Interviewer: The target is the protein-export chaperone SecB from Bacteroidales: MAEKVAKFRLKDYKITQSHFSINPEKVSAKDNMAIEIKRENLLNESESLFKLDMSVNMSDERGNINISIKIEGLFEFDSDLNETQKNNFFDINAPAILYPYVRAYLSSLTSLSGFNHIILPTINFAARSEKNK

The starting minibinder is: MKEVELEIDGRKFIIRFNLMKDENGEPYISITIISEDDDGIREEIVIRRAWKEVKFIEKDLRHSISNPEELEVISKKVKEVLKEMQ

Co-folded model of the target and the binder:
């Protein structure tokens, strides 16, 4: 049975930056989209708070679609977690928790802009850890 | 700026080191760890510390890299480069 309250908890998130640029005259339906994820971890161990600054960047091959979304998540964690638990929560769970908010935001943003909406792919943030074990 | 390249279990990493100054002229180090996952998605992890706090970077790495082999190899290389920059 799963615990009622998780040991690692999202307290708040904010989309802090949104850049969206499309050149509609040059966009090709067949261009591949490149995705980049940038992350910076900020830990306040004495207060058991963790902040993740995450940037999701997306562009097509020709540079006619350029999207950059920054999200900031504030997390609380149980003070008695061991280092392995913290490492996994910060490296895997935090981005996995924030990424769906970015996906929903982008889908809404592009749908409302009069273009076909753009949906970010599903990302398995745990795959690196699983593959090497 | 310094860059190093690593390969760990067939996966390539680029580690970028930038020693910079803040608005008060105090030095800080920015370390960017760049990789590509199996699906071709580029990932960057950024660690920033005041230069006087550079000793805490090993802990920052532990909280940013959950894979034990990657953590060990990257931590060793980061330590080597930071020592050379001092």

Where do they meet?

Designer: The binder's fourth strand pairs with the target strand around Ile35 to Arg39. Its helix and the following loop reach target Asn41, Glu45 and the helical stretch from Glu83 to Asp91. All structures and binding effects here are computed, not measured.

Interviewer: What happens with V46G and R48Q in the binder?

Designer: They are expected to hurt badly, and no reliable pose emerges. Val46 and Arg48 both rest against target Glu40, with Arg48 forming a salt bridge. Glycine offers no side chain and glutamine no charge, so either could contribute.

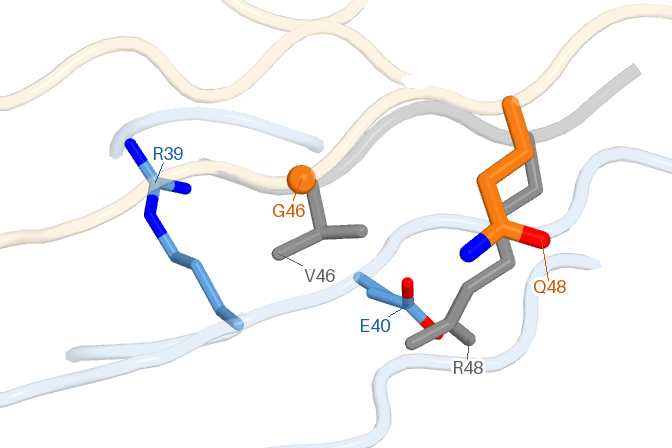
V46G and R48Q near target Arg39 and Glu40, with old side chains gray, new ones orange and target residues blue. Throughout, dashed lines are the polar contacts of just the one model drawn; the text counts only contacts that most of the models share.

Interviewer: And S66L with N67S?

Designer: This variant scores far below the parent sequence, with its placement uncertain. In the parent's loop, Ser66 hydrogen-bonds to target Asp91, and Asn67 to the backbone of target Arg128. Leucine has no hydroxyl, and serine may not reach as far as asparagine.

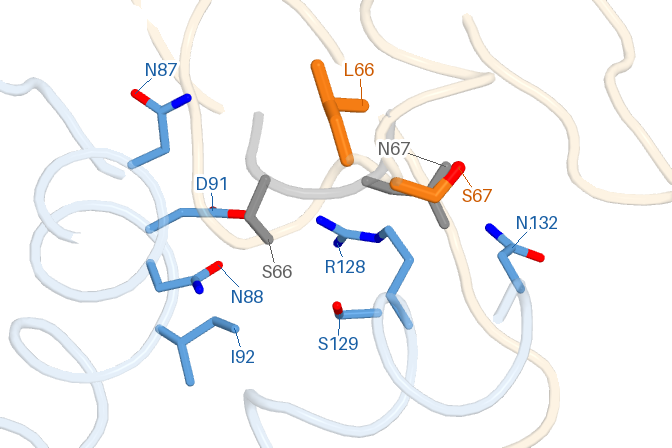
S66L and N67S, laid onto the earlier pose, near target Asp91 and Arg128.

Interviewer: How about aspartates in the strand, R42D and E44D?

Designer: They are predicted to destabilize the complex severely, leaving no dependable pose. Binder Arg42 normally forms a salt bridge with target Glu36, and binder Glu44 with target Lys38. Reversing one charge and shortening the other side chain plausibly disrupts both.

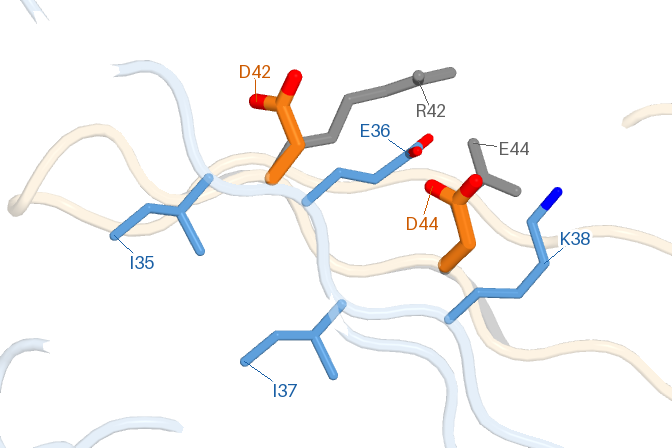
R42D and E44D near target Glu36 and Lys38.

Interviewer: What do E43D and E44W do?

Designer: The modelled interaction gets weaker. Binder Asp43 keeps the salt bridge to target Arg128 and adds one to Arg39. Trp44 retains the backbone pairing and lies against target Glu36 and Lys38, but loses the salt bridge to Lys38, which may outweigh the gain.

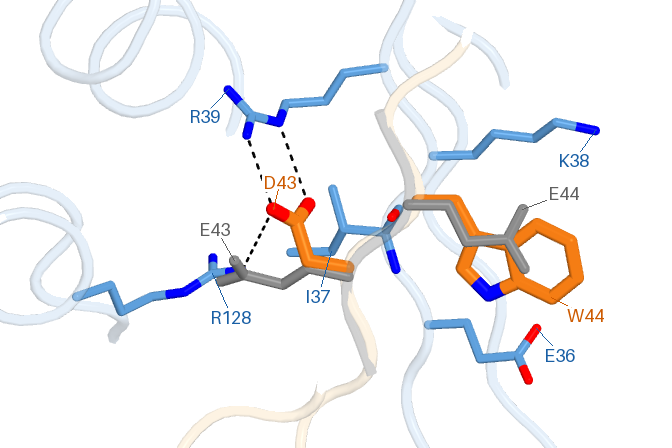
E43D and E44W near target Glu36, Lys38, Arg39 and Arg128.

Interviewer: And E43R with E44Q?

Designer: That is computed to be highly unfavorable, and the pose is unresolved. The parent's glutamates pair with target Arg128 and Lys38. Both negative charges disappear, and the new arginine would probably face repulsion.

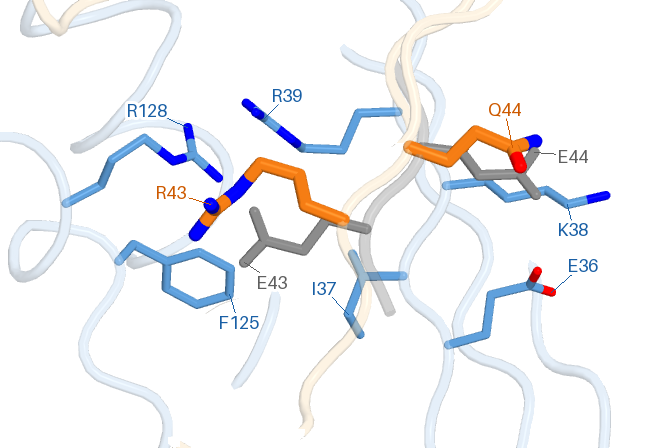
E43R and E44Q, laid onto the earlier pose, near target Lys38 and Arg128.

Interviewer: What about D38R and V46A?

Designer: The variant scores about level with the parent sequence, which stays. Binder residue 38, in a loop, only grazes the target either way. Ala46 preserves valine's backbone bond to target Arg39 and its contact with Glu40, suggesting a small side chain suffices.

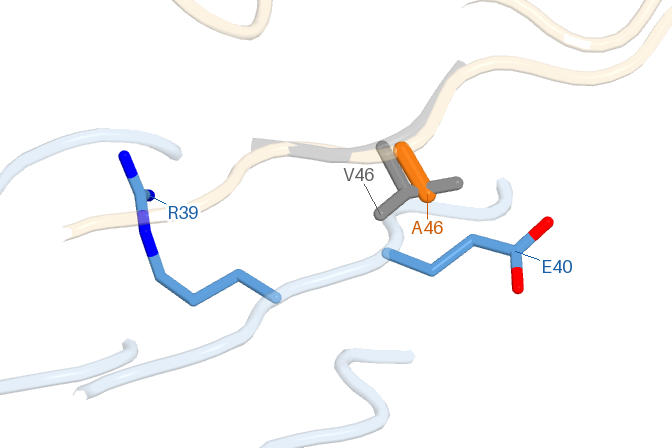
V46A near target Arg39 and Glu40.

Interviewer: How do R48S and S66K fare?

Designer: The modelled interaction gets much weaker, with no trustworthy pose. Serine cannot replace Arg48's salt bridge to target Glu40. Lysine might complement target Asp91 in charge, but may fit poorly where the small Ser66 sits.

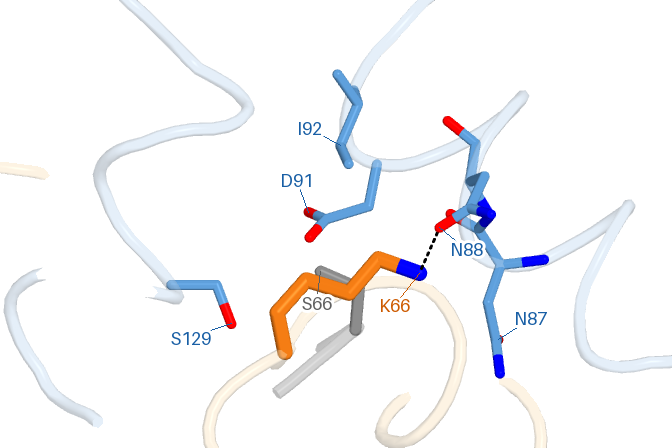
S66K near target Asn87, Asp91 and Ile92.

Interviewer: And R42W with S64Q?

Designer: They are expected to hurt a great deal. Binder Trp42 keeps the strand pairing but gives up the salt bridge to target Glu36. In the helix, Gln64 still hydrogen-bonds to target Asn41, while neighboring His63 loses its backbone bond to that residue, perhaps because of the added bulk.

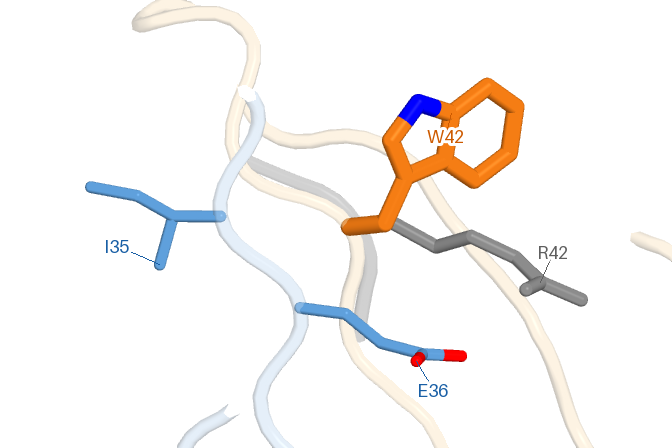
R42W near target Ile35 and Glu36.

Interviewer: What comes of E44P and S66R?

Designer: The pair scores far below the parent sequence and cannot be placed reliably. Binder Glu44 makes backbone hydrogen bonds with target Ile37 and Arg39, and proline lacks the amide hydrogen that such pairing uses. Arginine also removes Ser66's hydroxyl beside target Asp91.

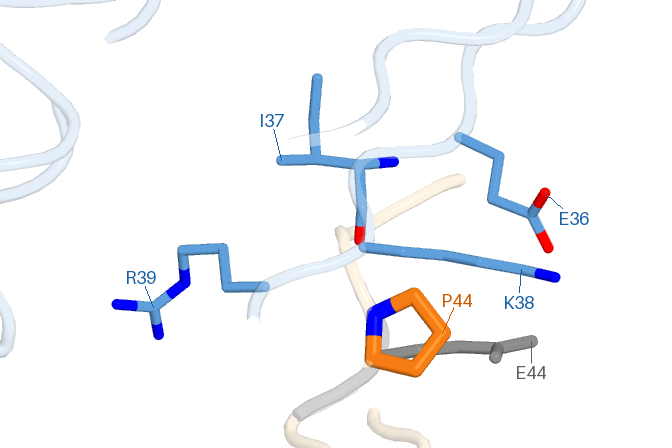
E44P, laid onto the earlier pose, near target Ile37, Lys38 and Arg39.

Interviewer: And I45D with H63F?

Designer: These are predicted to destabilize the complex greatly, although binder Asp45 replaces isoleucine's packing on target Arg39 with a salt bridge. Phe63 still sits against target Leu43 and Phe90, but histidine's hydrogen bonds to Glu83 and Asn41 vanish. Binder Ser64 and Asn67 lose hydrogen bonds too, suggesting a wider disturbance.

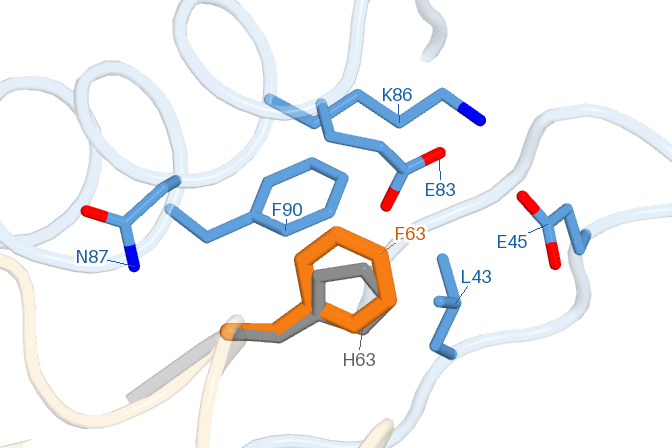
H63F near target Leu43, Glu83 and Phe90.

Interviewer: What about R42E and H63A?

Designer: They are computed to be unfavorable. Binder Glu42 puts a like charge beside target Glu36, replacing a salt bridge. Ala63 retains the backbone bond to target Asn41 but loses the ring's contacts with Leu43, Phe90 and Glu83. Either loss could matter.

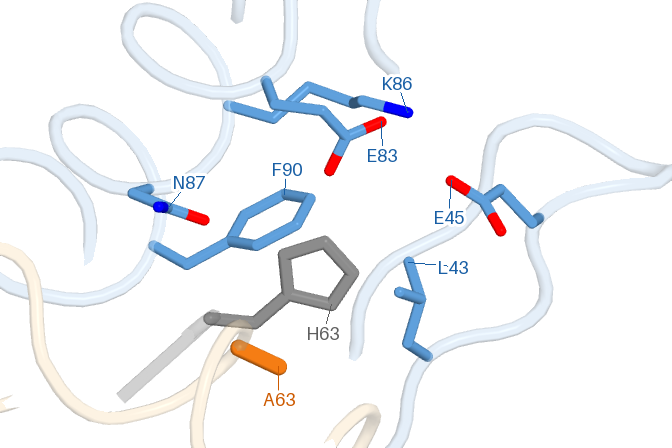
H63A near target Leu43, Glu83 and Phe90.

Interviewer: And D37N with R62G?

Designer: This variant scores above the parent sequence and replaces it, so both changes carry forward. Asn37, in the binder's third strand, now brushes target Ile123, where aspartate had no steady contact. Gly62 keeps arginine's backbone bond to target Asn87. These contacts don't explain the gain.

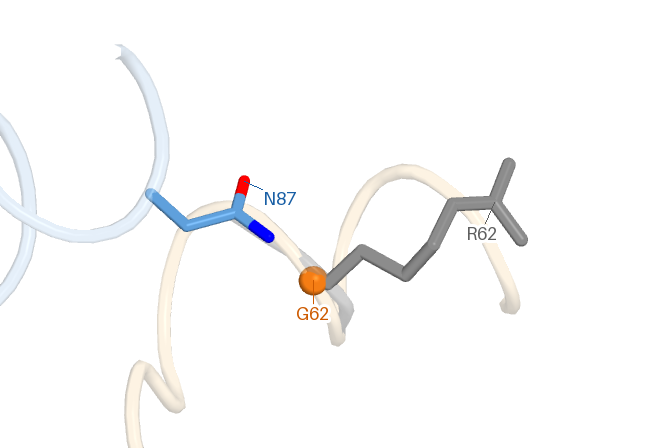
R62G near target Asn87.

Interviewer: What do E43L and I65T do to that parent sequence?

Designer: They are expected to hurt severely, and no convincing pose remains. Leucine cannot make Glu43's salt bridge to target Arg128. Binder Ile65, in the loop, scarcely reaches target Asp91, though replacing it could affect the binder's own shape.

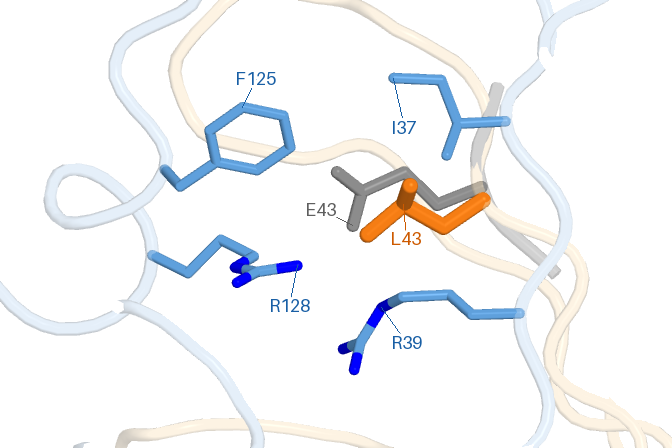
E43L, laid onto the earlier pose, near target Arg39 and Arg128.

Interviewer: And I41E with R48P?

Designer: The modelled interaction gets far weaker, with the pose in doubt. Binder Ile41 nestles against target Ile35, Ile37 and Ile123, a hydrophobic patch that should suit a charge poorly. Proline removes Arg48's salt bridge to target Glu40 and may distort the strand.

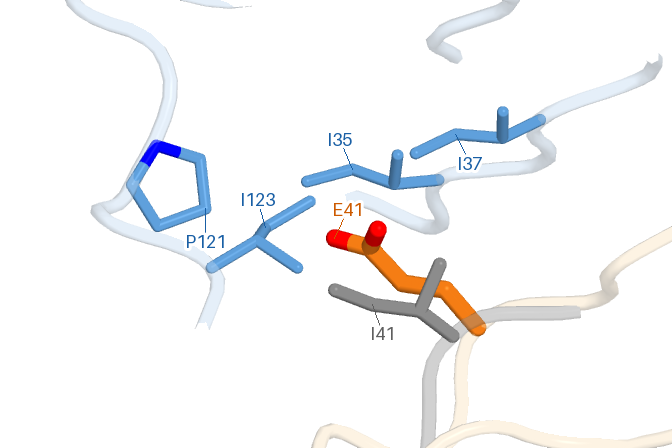
I41E, laid onto the earlier pose, near target Ile35, Ile37 and Ile123.

Interviewer: How about N37G and R42Y?

Designer: They are predicted to destabilize the complex. Binder residue 37 stays peripheral, now skimming target Arg128. Tyr42 preserves the backbone pairing but loses the salt bridge to target Glu36, and salt bridges gained by binder Glu43 and Glu44 apparently don't compensate.

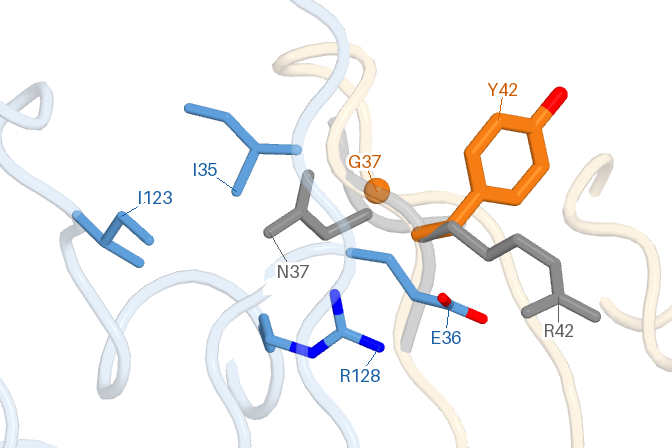
N37G and R42Y near target Glu36, Ile123 and Arg128.

Interviewer: And R42W with S64H?

Designer: That is computed to be very unfavorable. Binder His64 adds packing and another hydrogen bond at target Asn41, while Trp42 again lacks the salt bridge to target Glu36. Every replacement of Arg42 so far accompanies a predicted loss, which points to its charge, though none occurs alone.

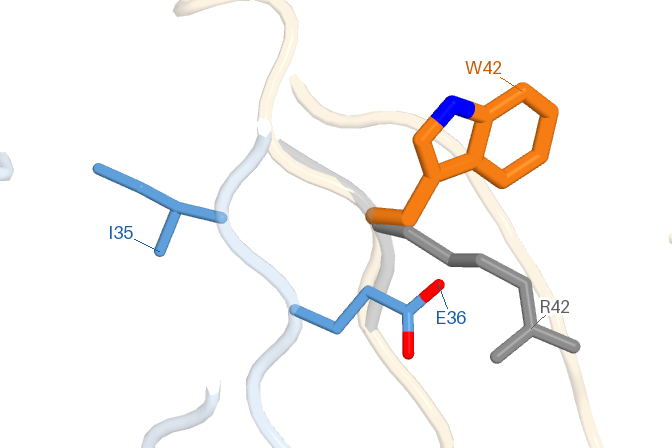
R42W near target Ile35 and Glu36.

Interviewer: What about K59R and L61I, in the helix?

Designer: They are expected to help, and both enter the parent sequence. Binder Arg59 keeps lysine's salt bridge to target Glu45 and adds one to Glu83, plausibly through its broader charged group. Residue 61 has no steady target contact either way, but its contribution can't be excluded. Binder His63 gains a backbone bond to target Asp91, while Gly62 and Asn67 lose their bonds to target Asn87 and Arg128.

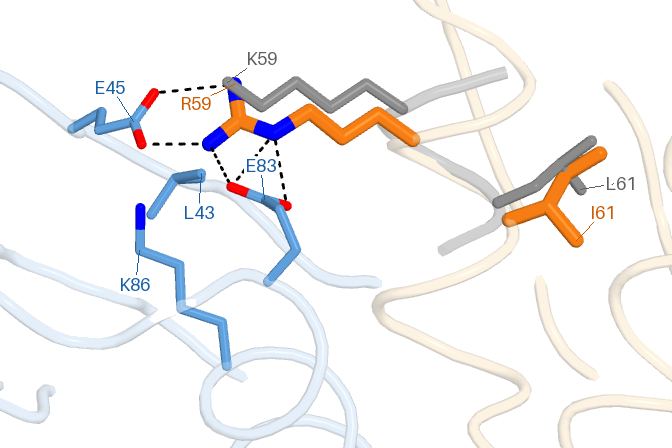
K59R and L61I with target Glu45, Glu83 and Lys86.

Interviewer: And E44P with R59M?

Designer: The variant scores far below the parent sequence. Binder Pro44 keeps the backbone bond to target Arg39 but loses the one to Ile37, along with the salt bridge to Lys38. Met59 has no steady contact where arginine bridged target Glu45 and Glu83. Both parts of the interface probably suffer.

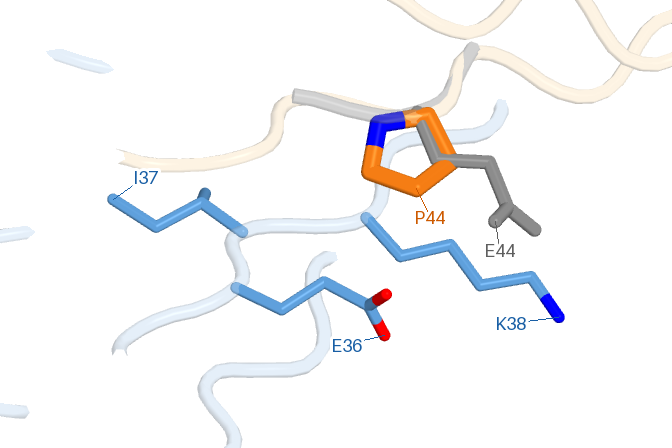
E44P near target Glu36, Ile37 and Lys38.

Interviewer: Which design comes out best overall?

Designer: The one carrying D37N, K59R, L61I and R62G. It scores far above the start, with a confidently predicted interface. Its sequence is: MKEVELEIDGRKFIIRFNLMKDENGEPYISITIISENDDGIREEIVIRRAWKEVKFIERDIGHSISNPEELEVISKKVKEVLKEMQ

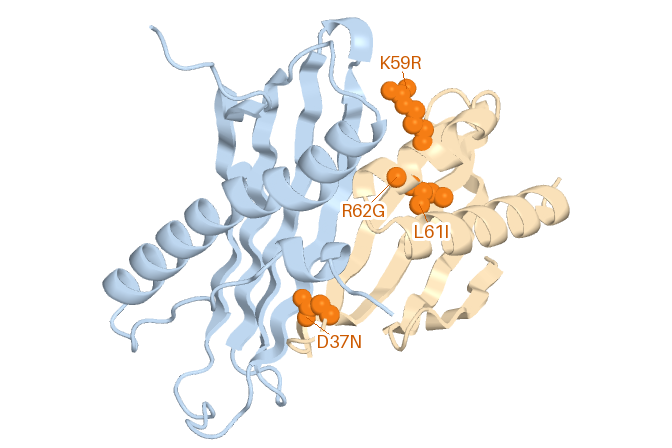
The final complex, with the target pale blue, the binder pale orange and side chains that differ from the start as orange spheres.

Interviewer: What does this target want from a binder?

Designer: The predictions favor an intact paired strand with matched side chains, though changes come in pairs, so individual roles are inferred. Binder Ile41 supplies a hydrophobic group for the target's isoleucine patch. Arg42 and Arg48 meet target Glu36 and Glu40, while Glu43 and Glu44 meet target Arg128 and Lys38. Position 46 appears to accept valine or alanine.

In the helix and loop, they favor arginine at 59 for target Glu45 and Glu83, and histidine at 63, a polar ring against target Phe90. Small serines at 64 and 66 suit target Asn41 and Asp91. They disfavor proline in the paired strand, charge at 41, removing or reversing the matched charges, and bulky replacements for those serines.